A nanobody against a cupin domain-containing protein

The surface covered by the nanobody lay across several strands and adjoining loops of a cupin domain-containing protein from Actinomycetes. It offered a stretch of backbone open to hydrogen bonding, nonpolar leucine and isoleucine side chains, a tyrosine ring and charges of both signs. All structures and binding effects described here were computed predictions, and none was measured.

Target sequence: MTHHVIRRAADATFAVPPQLPYGSTGFTRRTVVDEEDGSVHTGFGVCELTPDGAIGAHVHSYEESFHLLAGTVILDTPEGSYLLEEGDYGLLPTGVPHAWRGAGDTAARWADMLAPV

Starting nanobody, the first lead: QVQLQESGGGTVQPGGSLKLSCSAAPEIVDRIYRMGWFRQAPGQEREFVAGILWSDGSTYYADSVKGRFTISRDNAMNAVYLQMNSVKAEDTAVYYCAAEVLLPGTRIRRVREYWGQGTQVTVSS

This is the structural model for those sequences.
């Protein structure tokens, strides 16, 4: 990347990611910054999950930080399941298995930040 | 120890009706976050059927049962019901009650899933 990148939220759309863990439903993601924008070290996106949706169990080679922007979601980990609410945040280190399940009465929305990508 | 108990399963003719019930044990009743129904036919994966959010009574349905099944709750008995109307052969399955229950005493809210033993529903002429 040789330039800064600035995006307006209104110009992007949520879409079903091209690769999803098995068992995923009701999930869309807006990629804000990734390799296609020339980012070398980080990815950044916004996820949305319906109350009855799920992101199937998976593991990845990068760390994932997250920050819940709206709604509620359940994060399943080997150490337990956490009901996350607006404003909650955390870190999923490389290699930690996890899954997300919809919760509440409205779609959950959260930012994720990935490194290294 | 049984935390969820289903009842009401049985045989019903196509187009008929059946009502399933699920009661929650006293140990978990005050901490229920959400309850619902799943089903599993032989050789199939367990699939979501219907759910109800405890805080406001919002209901959710799988597309395959919308308009035919209704989930409801009994606040006094801490139970949920699945009213199955216009049943089809494809509704034949073991029906499982499930509850998501908040764990007590944690600053970070944590959830535990409880499952019933299942009740058989058979749609046959």
């Amino acid at each position: 990347m040789t330039h800064h990148v600035i995006r307006r939220a209104a110009d992007a759309t949520f879409a079903v990611p091209p690769q999803l863990p098995y068992g995923s439903t009701g999930f869309t993601r807006r990629t804000v910054v990734d390799e296609e924008d020339g980012s070398v070290h980080t990815g950044f996106g916004v996820c949305e999950l319906t109350p009855d949706g799920a992101i199937g169990a998976h593991v990845h080679s990068y760390e994932e930080s997250f920050h819940l922007l709206a709604g509620t979601v359940i994060l399943d980990t080997p150490e337990g399941s956490y009901l996350l609410e607006e404003g909650d945040y955390g870190l999923l280190p490389t290699g930690v298995p996890h899954a997300w399940r919809g919760a509440g009465d409205t779609a959950a929305r959260w930012a994720d930040m990935l490194a290294p990508v | 120890q049984v935390q969820l108990q289903e009842s009401g399963g049985g045989t019903v003719q196509p187009g008929g009706s059946l009502k399933l019930s699920c009661s929650a044990a006293p140990e978990i009743v005050d901490r229920i976050y959400r309850m619902g129904w799943f089903r599993q036919a032989p050789g199939q994966e367990r699939e979501f059927v219907a759910g109800i959010l405890w805080s406001d009574g919002s209901t959710y349905y799988a597309d395959s049962v919308k308009g035919r099944f209704t989930i409801s709750r009994d606040n006094a008995m801490n139970a949920v019901y699945l009213q199955m109307n216009s049943v089809k052969a494809e509704d034949t399955a073991v029906y499982y009650c499930a509850a998501e229950v908040l764990l007590p005493g944690t600053r970070i809210r944590r959830v535990r899933e409880y499952w019933g033993q299942g009740t058989q529903v058979t749609v046959s002429s």

Residues were numbered sequentially along each chain, without an antibody numbering scheme. Every substitution was made in the binder, and each variant was built on the current lead and compared with it.

The first step, p.Glu100Asp+p.Leu102Pro, altered CDR3, where Glu100 formed a salt bridge with target Arg101 and Leu102 grazed target Leu83. The pair produced weaker predicted binding and was dropped. No reliable complex emerged. Aspartate may have been too short for the bridge, or proline may have distorted the loop.

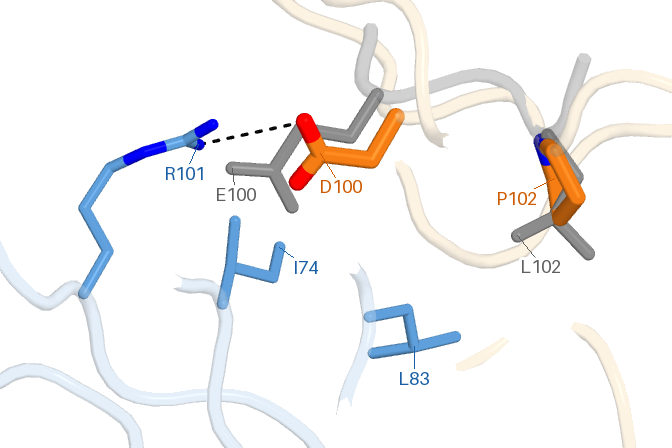
Close-up of p.Glu100Asp+p.Leu102Pro, with old side chains gray, new ones orange, and target Ile74, Leu83 and Arg101 blue. Throughout, dashed lines are the polar contacts of just the one model drawn; the text goes by what most predictions agree on, which may be fewer bonds.

The second step, p.Arg112Ile, replaced a CDR3 residue that had no lasting contact with the target. In this mutant, predicted binding was roughly preserved, and the lead stood. Isoleucine made no lasting contact either, which probably explained the tolerance.

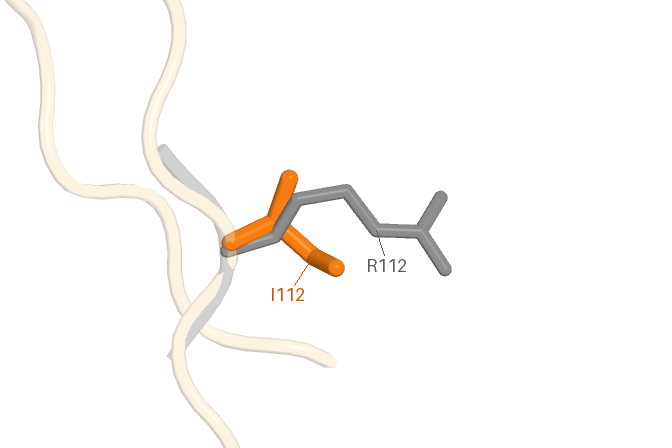
Close-up of p.Arg112Ile, with no target residue near enough to draw.

The third step, p.Leu102Val, shortened the side chain that grazed target Leu83. Predicted affinity afterwards was essentially unchanged, and leucine was retained. Valine had no stable contact, while binder Val111 came to rest against target Ser81. Apparently there had been little to lose.

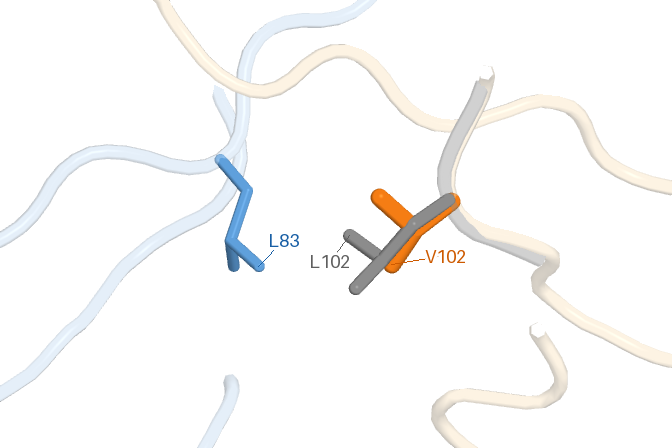
Close-up of p.Leu102Val with target Leu83.

The fourth step, p.Leu53Ile, reshaped a CDR2 residue lying against target Gly104 and Asp105. The variant's computed affinity was about maintained, so the lead stayed. Isoleucine touched only Gly104, but binder Ser58 gained a hydrogen bond to Asp105, perhaps in compensation.

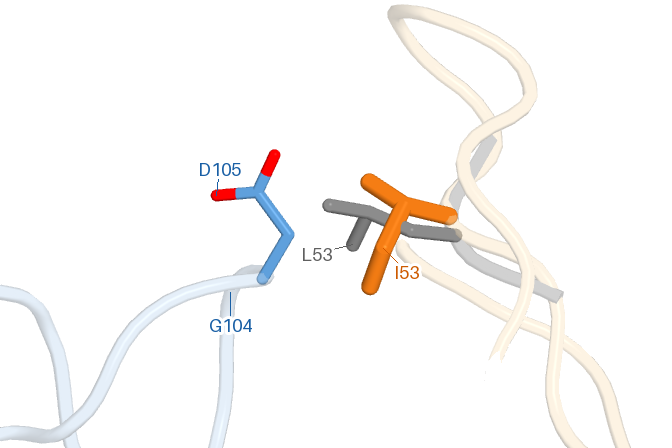
Close-up of p.Leu53Ile with target Gly104 and Asp105.

The fifth step was p.Tyr60Thr+p.Val111Asn. Tyr60 in CDR2 touched target Pro51 and hydrogen-bonded to the Gly104 backbone, while Val111 in CDR3 paired backbones with target Ser81 and touched Leu83. The change seemed to hurt predicted binding severely and was discarded. The variant could not be placed with confidence, possibly because it had lost a ring and put a polar amide beside nonpolar surface.

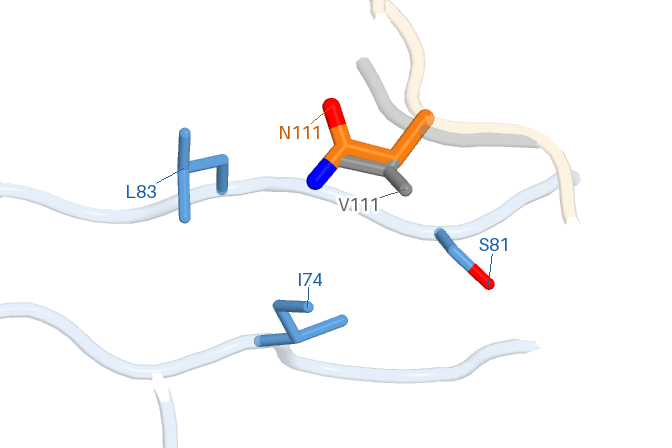
Close-up of p.Val111Asn laid onto the earlier pose, with target Ile74, Ser81 and Leu83.

The sixth step, p.Glu100Phe+p.Arg110Gln, replaced the glutamate paired with target Arg101 and a CDR3 arginine that lay against target Tyr82 and hydrogen-bonded to the Glu79 backbone. It produced nearly unaltered predicted binding and was not adopted. Phe100 only brushed target Ile74 and Arg101, Gln110 kept the Tyr82 contact, and CDR1 contacts shifted. Neither lost polar interaction appeared indispensable.

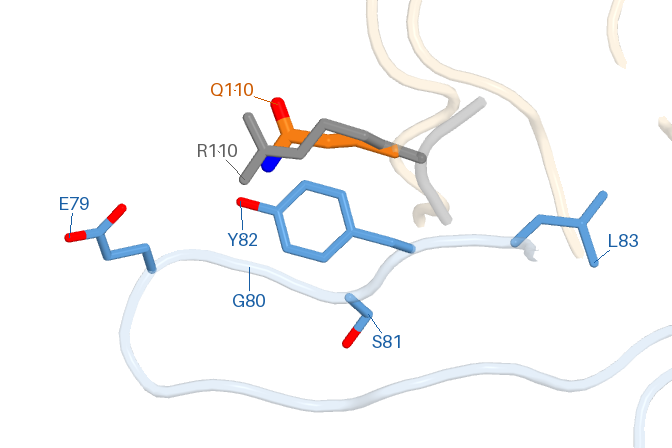
Close-up of p.Arg110Gln with target Glu79 through Leu83.

The seventh step, p.Leu102Phe+p.Ile108Leu, changed the CDR3 residues that grazed target Leu83 and rested on target Tyr82, respectively. This mutant's predicted binding was enhanced, and it became the current lead. Phe102 now packed against Leu83, Leu108 stayed on Tyr82, and several contacts elsewhere rearranged. The ring may have filled space that leucine could not, although neither substitution was tried alone.

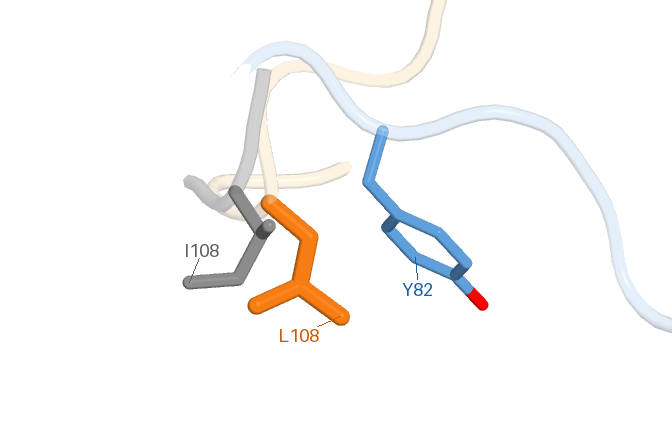
Close-up of p.Ile108Leu with target Tyr82.

The eighth step, p.Phe102Val+p.Arg110Lys, replaced that ring on target Leu83 and the arginine engaging target Glu79 and Tyr82. Predicted affinity was reduced, and the lead stood. Lys110 kept both of arginine's contacts, whereas Val102 scarcely reached Leu83. This was consistent with a benefit from bulk at binder position 102, though lysine may also have had a cost.

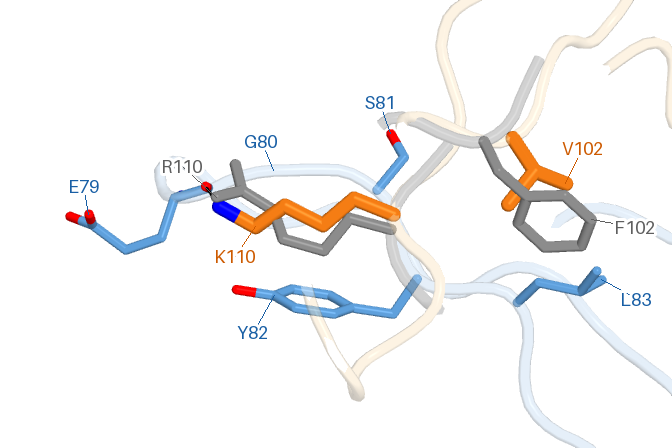
Close-up of p.Phe102Val+p.Arg110Lys with target Glu79, Tyr82 and Leu83.

The ninth step, p.Tyr33Asp+p.Arg34Lys, fell in CDR1. Tyr33 covered target Leu83 and Ala103, and Arg34 hydrogen-bonded to the backbone of target Gly102 and Ala103, close to the like charge of Arg101. The variant's predicted affinity decreased sharply, and it was dropped. No dependable binding mode was found. A carboxylate in place of the ring on Leu83 was a plausible cause.

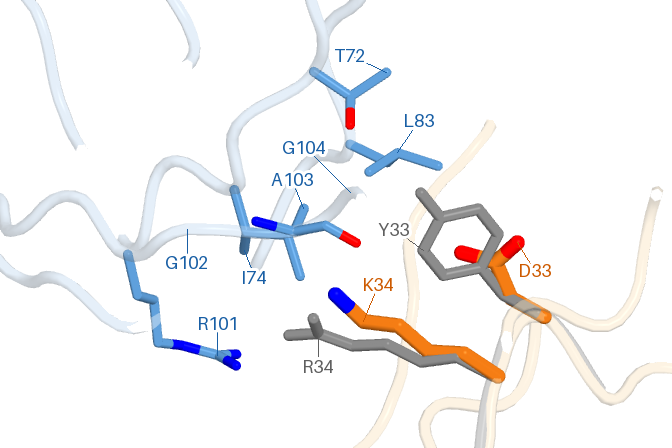
Close-up of p.Tyr33Asp+p.Arg34Lys laid onto the earlier pose, with target Leu83, Arg101, Gly102 and Ala103.

The tenth step, p.Tyr33Val+p.Val111Tyr, changed the same tyrosine along with Val111, which now sat against target Ile74 and Ser81. The exchange seemed to harm modelled binding greatly and was rejected. The complex was too uncertain to interpret, but valine may have left a gap at position 33 while tyrosine crowded position 111.

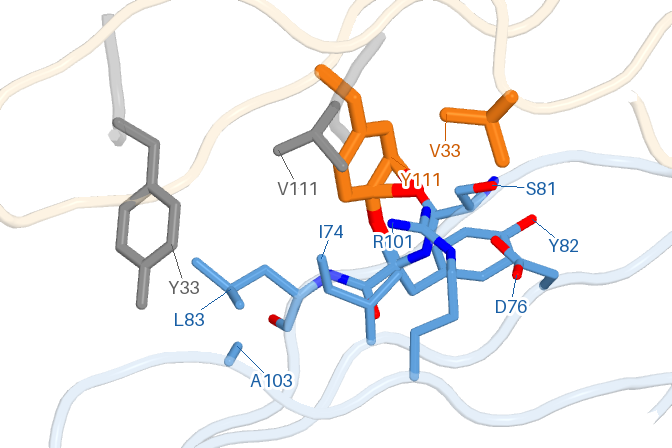
Close-up of p.Tyr33Val+p.Val111Tyr with target Ile74, Ser81, Leu83 and Ala103.

The eleventh step was p.Arg109Tyr+p.Arg110Ser. In CDR3, Arg109 paired backbones with target Leu83 and formed a salt bridge with Glu85, while Arg110 engaged target Glu79 and Tyr82. The result was far weaker predicted binding, and the lead was kept. There was no trustworthy placement, perhaps because the CDR3 segment running along the target strand had lost two side-chain anchors at once.

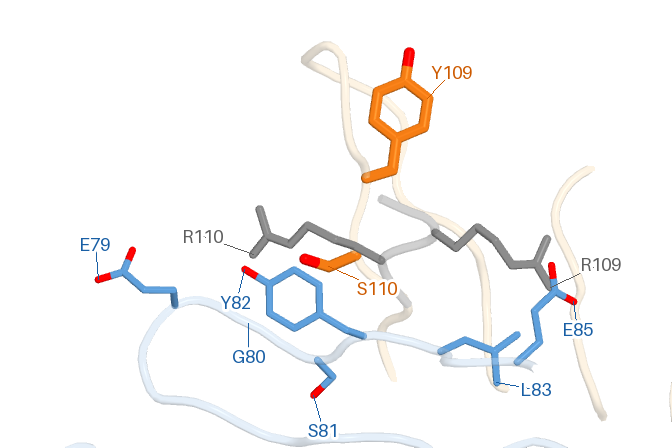
Close-up of p.Arg109Tyr+p.Arg110Ser laid onto the earlier pose, with target Glu79, Tyr82, Leu83 and Glu85.

The twelfth step, p.Tyr33Trp+p.Arg109Met, altered two residues touching target Leu83, the arginine also bridging to target Glu85. The mutant's predicted binding was greatly diminished, and it was set aside. Its contacts could not be assigned reliably. Methionine could offer Glu85 no charge, and tryptophan may have been too large.

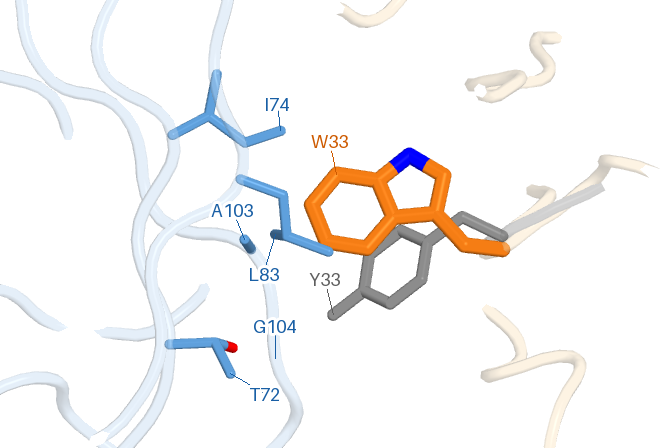
Close-up of p.Tyr33Trp laid onto the earlier pose, with target Thr72, Leu83 and Ala103.

The thirteenth step, p.Arg34Ser+p.Glu100Ile, removed two charges near target Arg101: the arginine bonded to the backbone of target Gly102 and Ala103, and the salt-bridging glutamate. Predicted affinity improved, making this the current lead. Ser34 had no persistent contact, Ile100 packed against target Ile74, and binder Arg109 gained a hydrogen bond to the target Leu83 backbone. Nonpolar packing and relief of repulsion may together have outweighed the lost polar bonds.

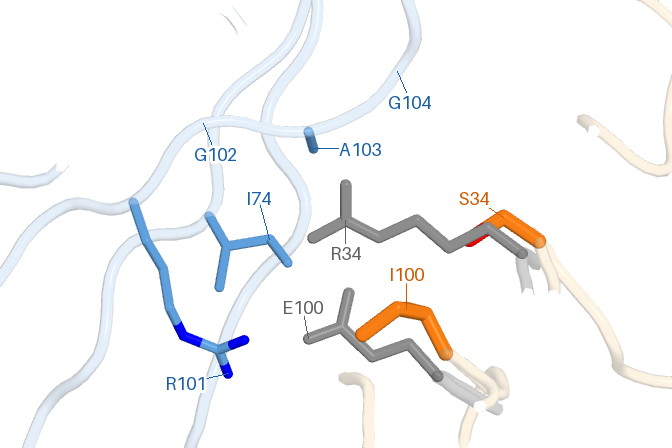
Close-up of p.Arg34Ser+p.Glu100Ile with target Ile74, Arg101, Gly102 and Ala103.

The fourteenth step was p.Tyr60Asn+p.Arg110Tyr. Tyr60 now lay on target Gly104 and Asp105, and Arg110 still engaged target Glu79 and Tyr82. The variant's computed affinity decreased steeply, and it was discarded. Asn60 only skimmed target Pro51 and Asp52. Tyr110 touched and hydrogen-bonded to Tyr82 but lost Glu79, and neighbouring binder Arg109 gave up some contacts. Losses at either site could have been responsible.

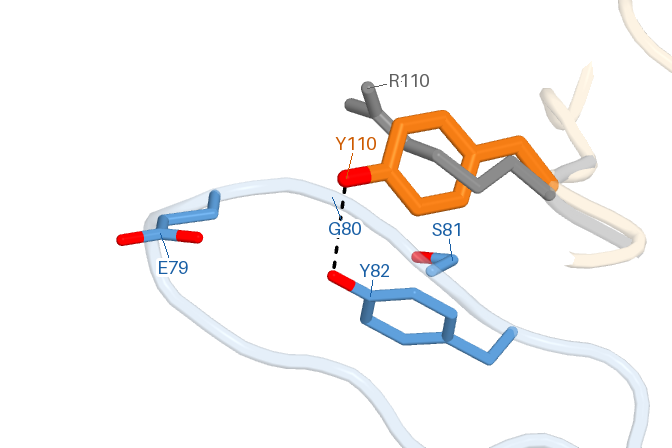
Close-up of p.Arg110Tyr with target Glu79 through Tyr82.

The fifteenth step, p.Glu113Asp, shortened a CDR3 side chain that formed a salt bridge with target Arg101. It seemed to help predicted binding, and the variant became the current lead. Aspartate made the same bridge, so the contacts did not explain the gain. A less flexible side chain may have cost less to immobilize.

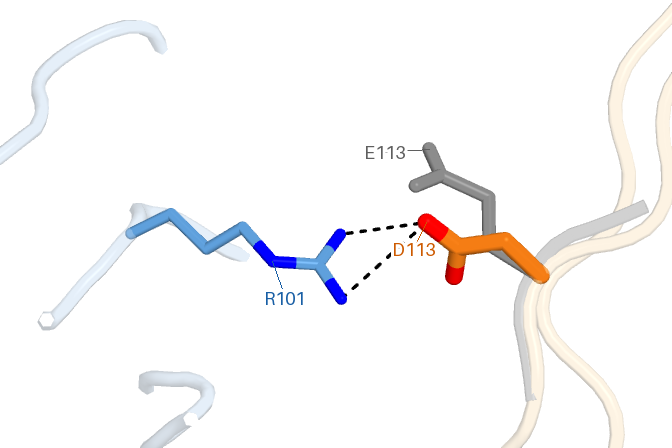
Close-up of p.Glu113Asp with target Arg101.

The sixteenth step, p.Tyr60Asn+p.Arg109Ile, replaced the ring on target Gly104 and Asp105 and the arginine bonded to target Leu83 and Glu85. It produced weaker predicted binding and was not kept. Asn60 again made only glancing contact. Ile109 retained the backbone pairing and touched Leu83 but lost Glu85. The missing ring, the missing salt bridge or both probably accounted for the decline.

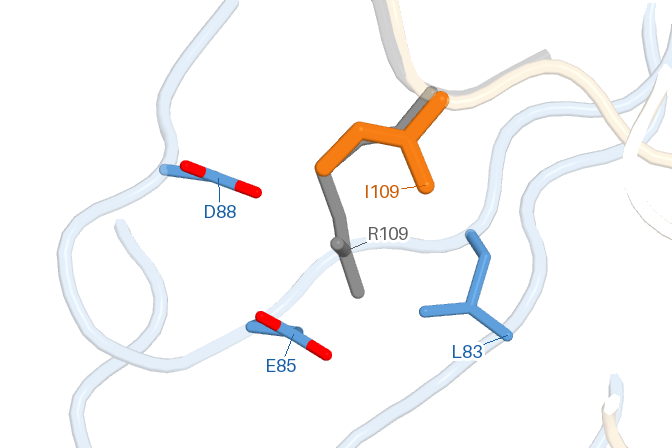
Close-up of p.Arg109Ile with target Leu83, Glu85 and Asp88.

The seventeenth step was p.Tyr33Phe+p.Asp113Gly. Tyr33 now hydrogen-bonded to target Thr72 while covering Leu83, and Asp113 paired with target Arg101. The mutant's modelled binding was much diminished, and the lead stood. Phe33 touched target Leu83 and Gly104 but had no hydroxyl for Thr72, and Gly113 made no steady contact. At least one of the lost polar interactions likely mattered, though glycine could also have loosened the loop.

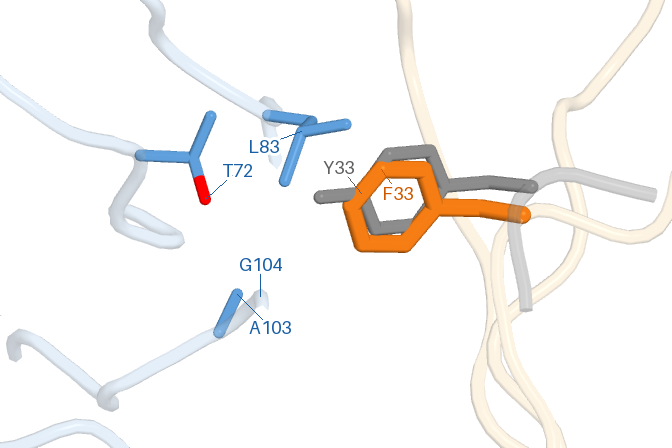
Close-up of p.Tyr33Phe with target Thr72, Leu83 and Gly104.

The eighteenth step, p.Arg109His+p.Val111Ser, changed the residues that paired backbones with target Leu83 and Ser81 and also contacted target Glu85 and Ile74. Predicted affinity was greatly reduced, and the variant was dropped. No credible complex was obtained. Shorter, mostly uncharged histidine and small, polar serine probably gave the paired backbones too little support.

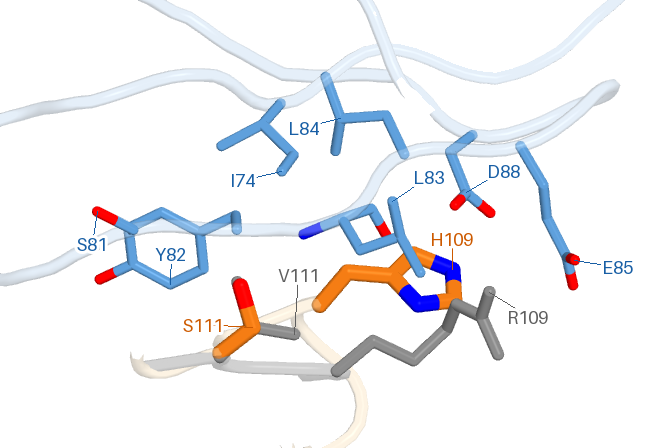
Close-up of p.Arg109His+p.Val111Ser laid onto the earlier pose, with target Ile74, Ser81, Leu83 and Glu85.

The best design came from the fifteenth step and carried p.Arg34Ser+p.Glu100Ile+p.Leu102Phe+p.Ile108Leu+p.Glu113Asp. It was predicted to bind far better than the start, and its interface was modelled with moderate confidence.

Final sequence: QVQLQESGGGTVQPGGSLKLSCSAAPEIVDRIYSMGWFRQAPGQEREFVAGILWSDGSTYYADSVKGRFTISRDNAMNAVYLQMNSVKAEDTAVYYCAAIVFLPGTRLRRVRDYWGQGTQVTVSS

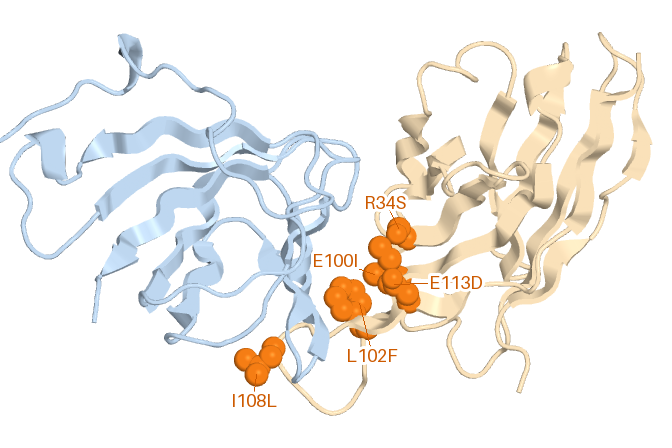
The whole final complex, with the target pale blue, the binder pale orange and side chains that differ from the start as orange spheres.

The predictions favored a binder whose CDR3 paired backbones with target Ser81 and Leu83, supported by a long positive side chain at 109 for target Glu85 and a compact nonpolar one at 111 for target Ile74. Binder Leu108 and Arg110 covered target Tyr82, although glutamine at 110 was tolerated in one pairing. Nearby, the favored combinations put phenylalanine at 102 against target Leu83, isoleucine at 100 against target Ile74, and a small neutral residue at 34. Aspartate at 113, facing target Arg101, was the only gain traced to a single substitution. Binder Tyr33 was best retained for target Thr72 and Leu83, and binder Tyr60 for the target loop at Gly104 and Asp105.

The predictions disfavored every variant that replaced binder Tyr33, Tyr60, Arg109 or Val111, removed the acid at 113, or put proline at 102. Each of those changes came with a second substitution, so their individual costs remained uncertain.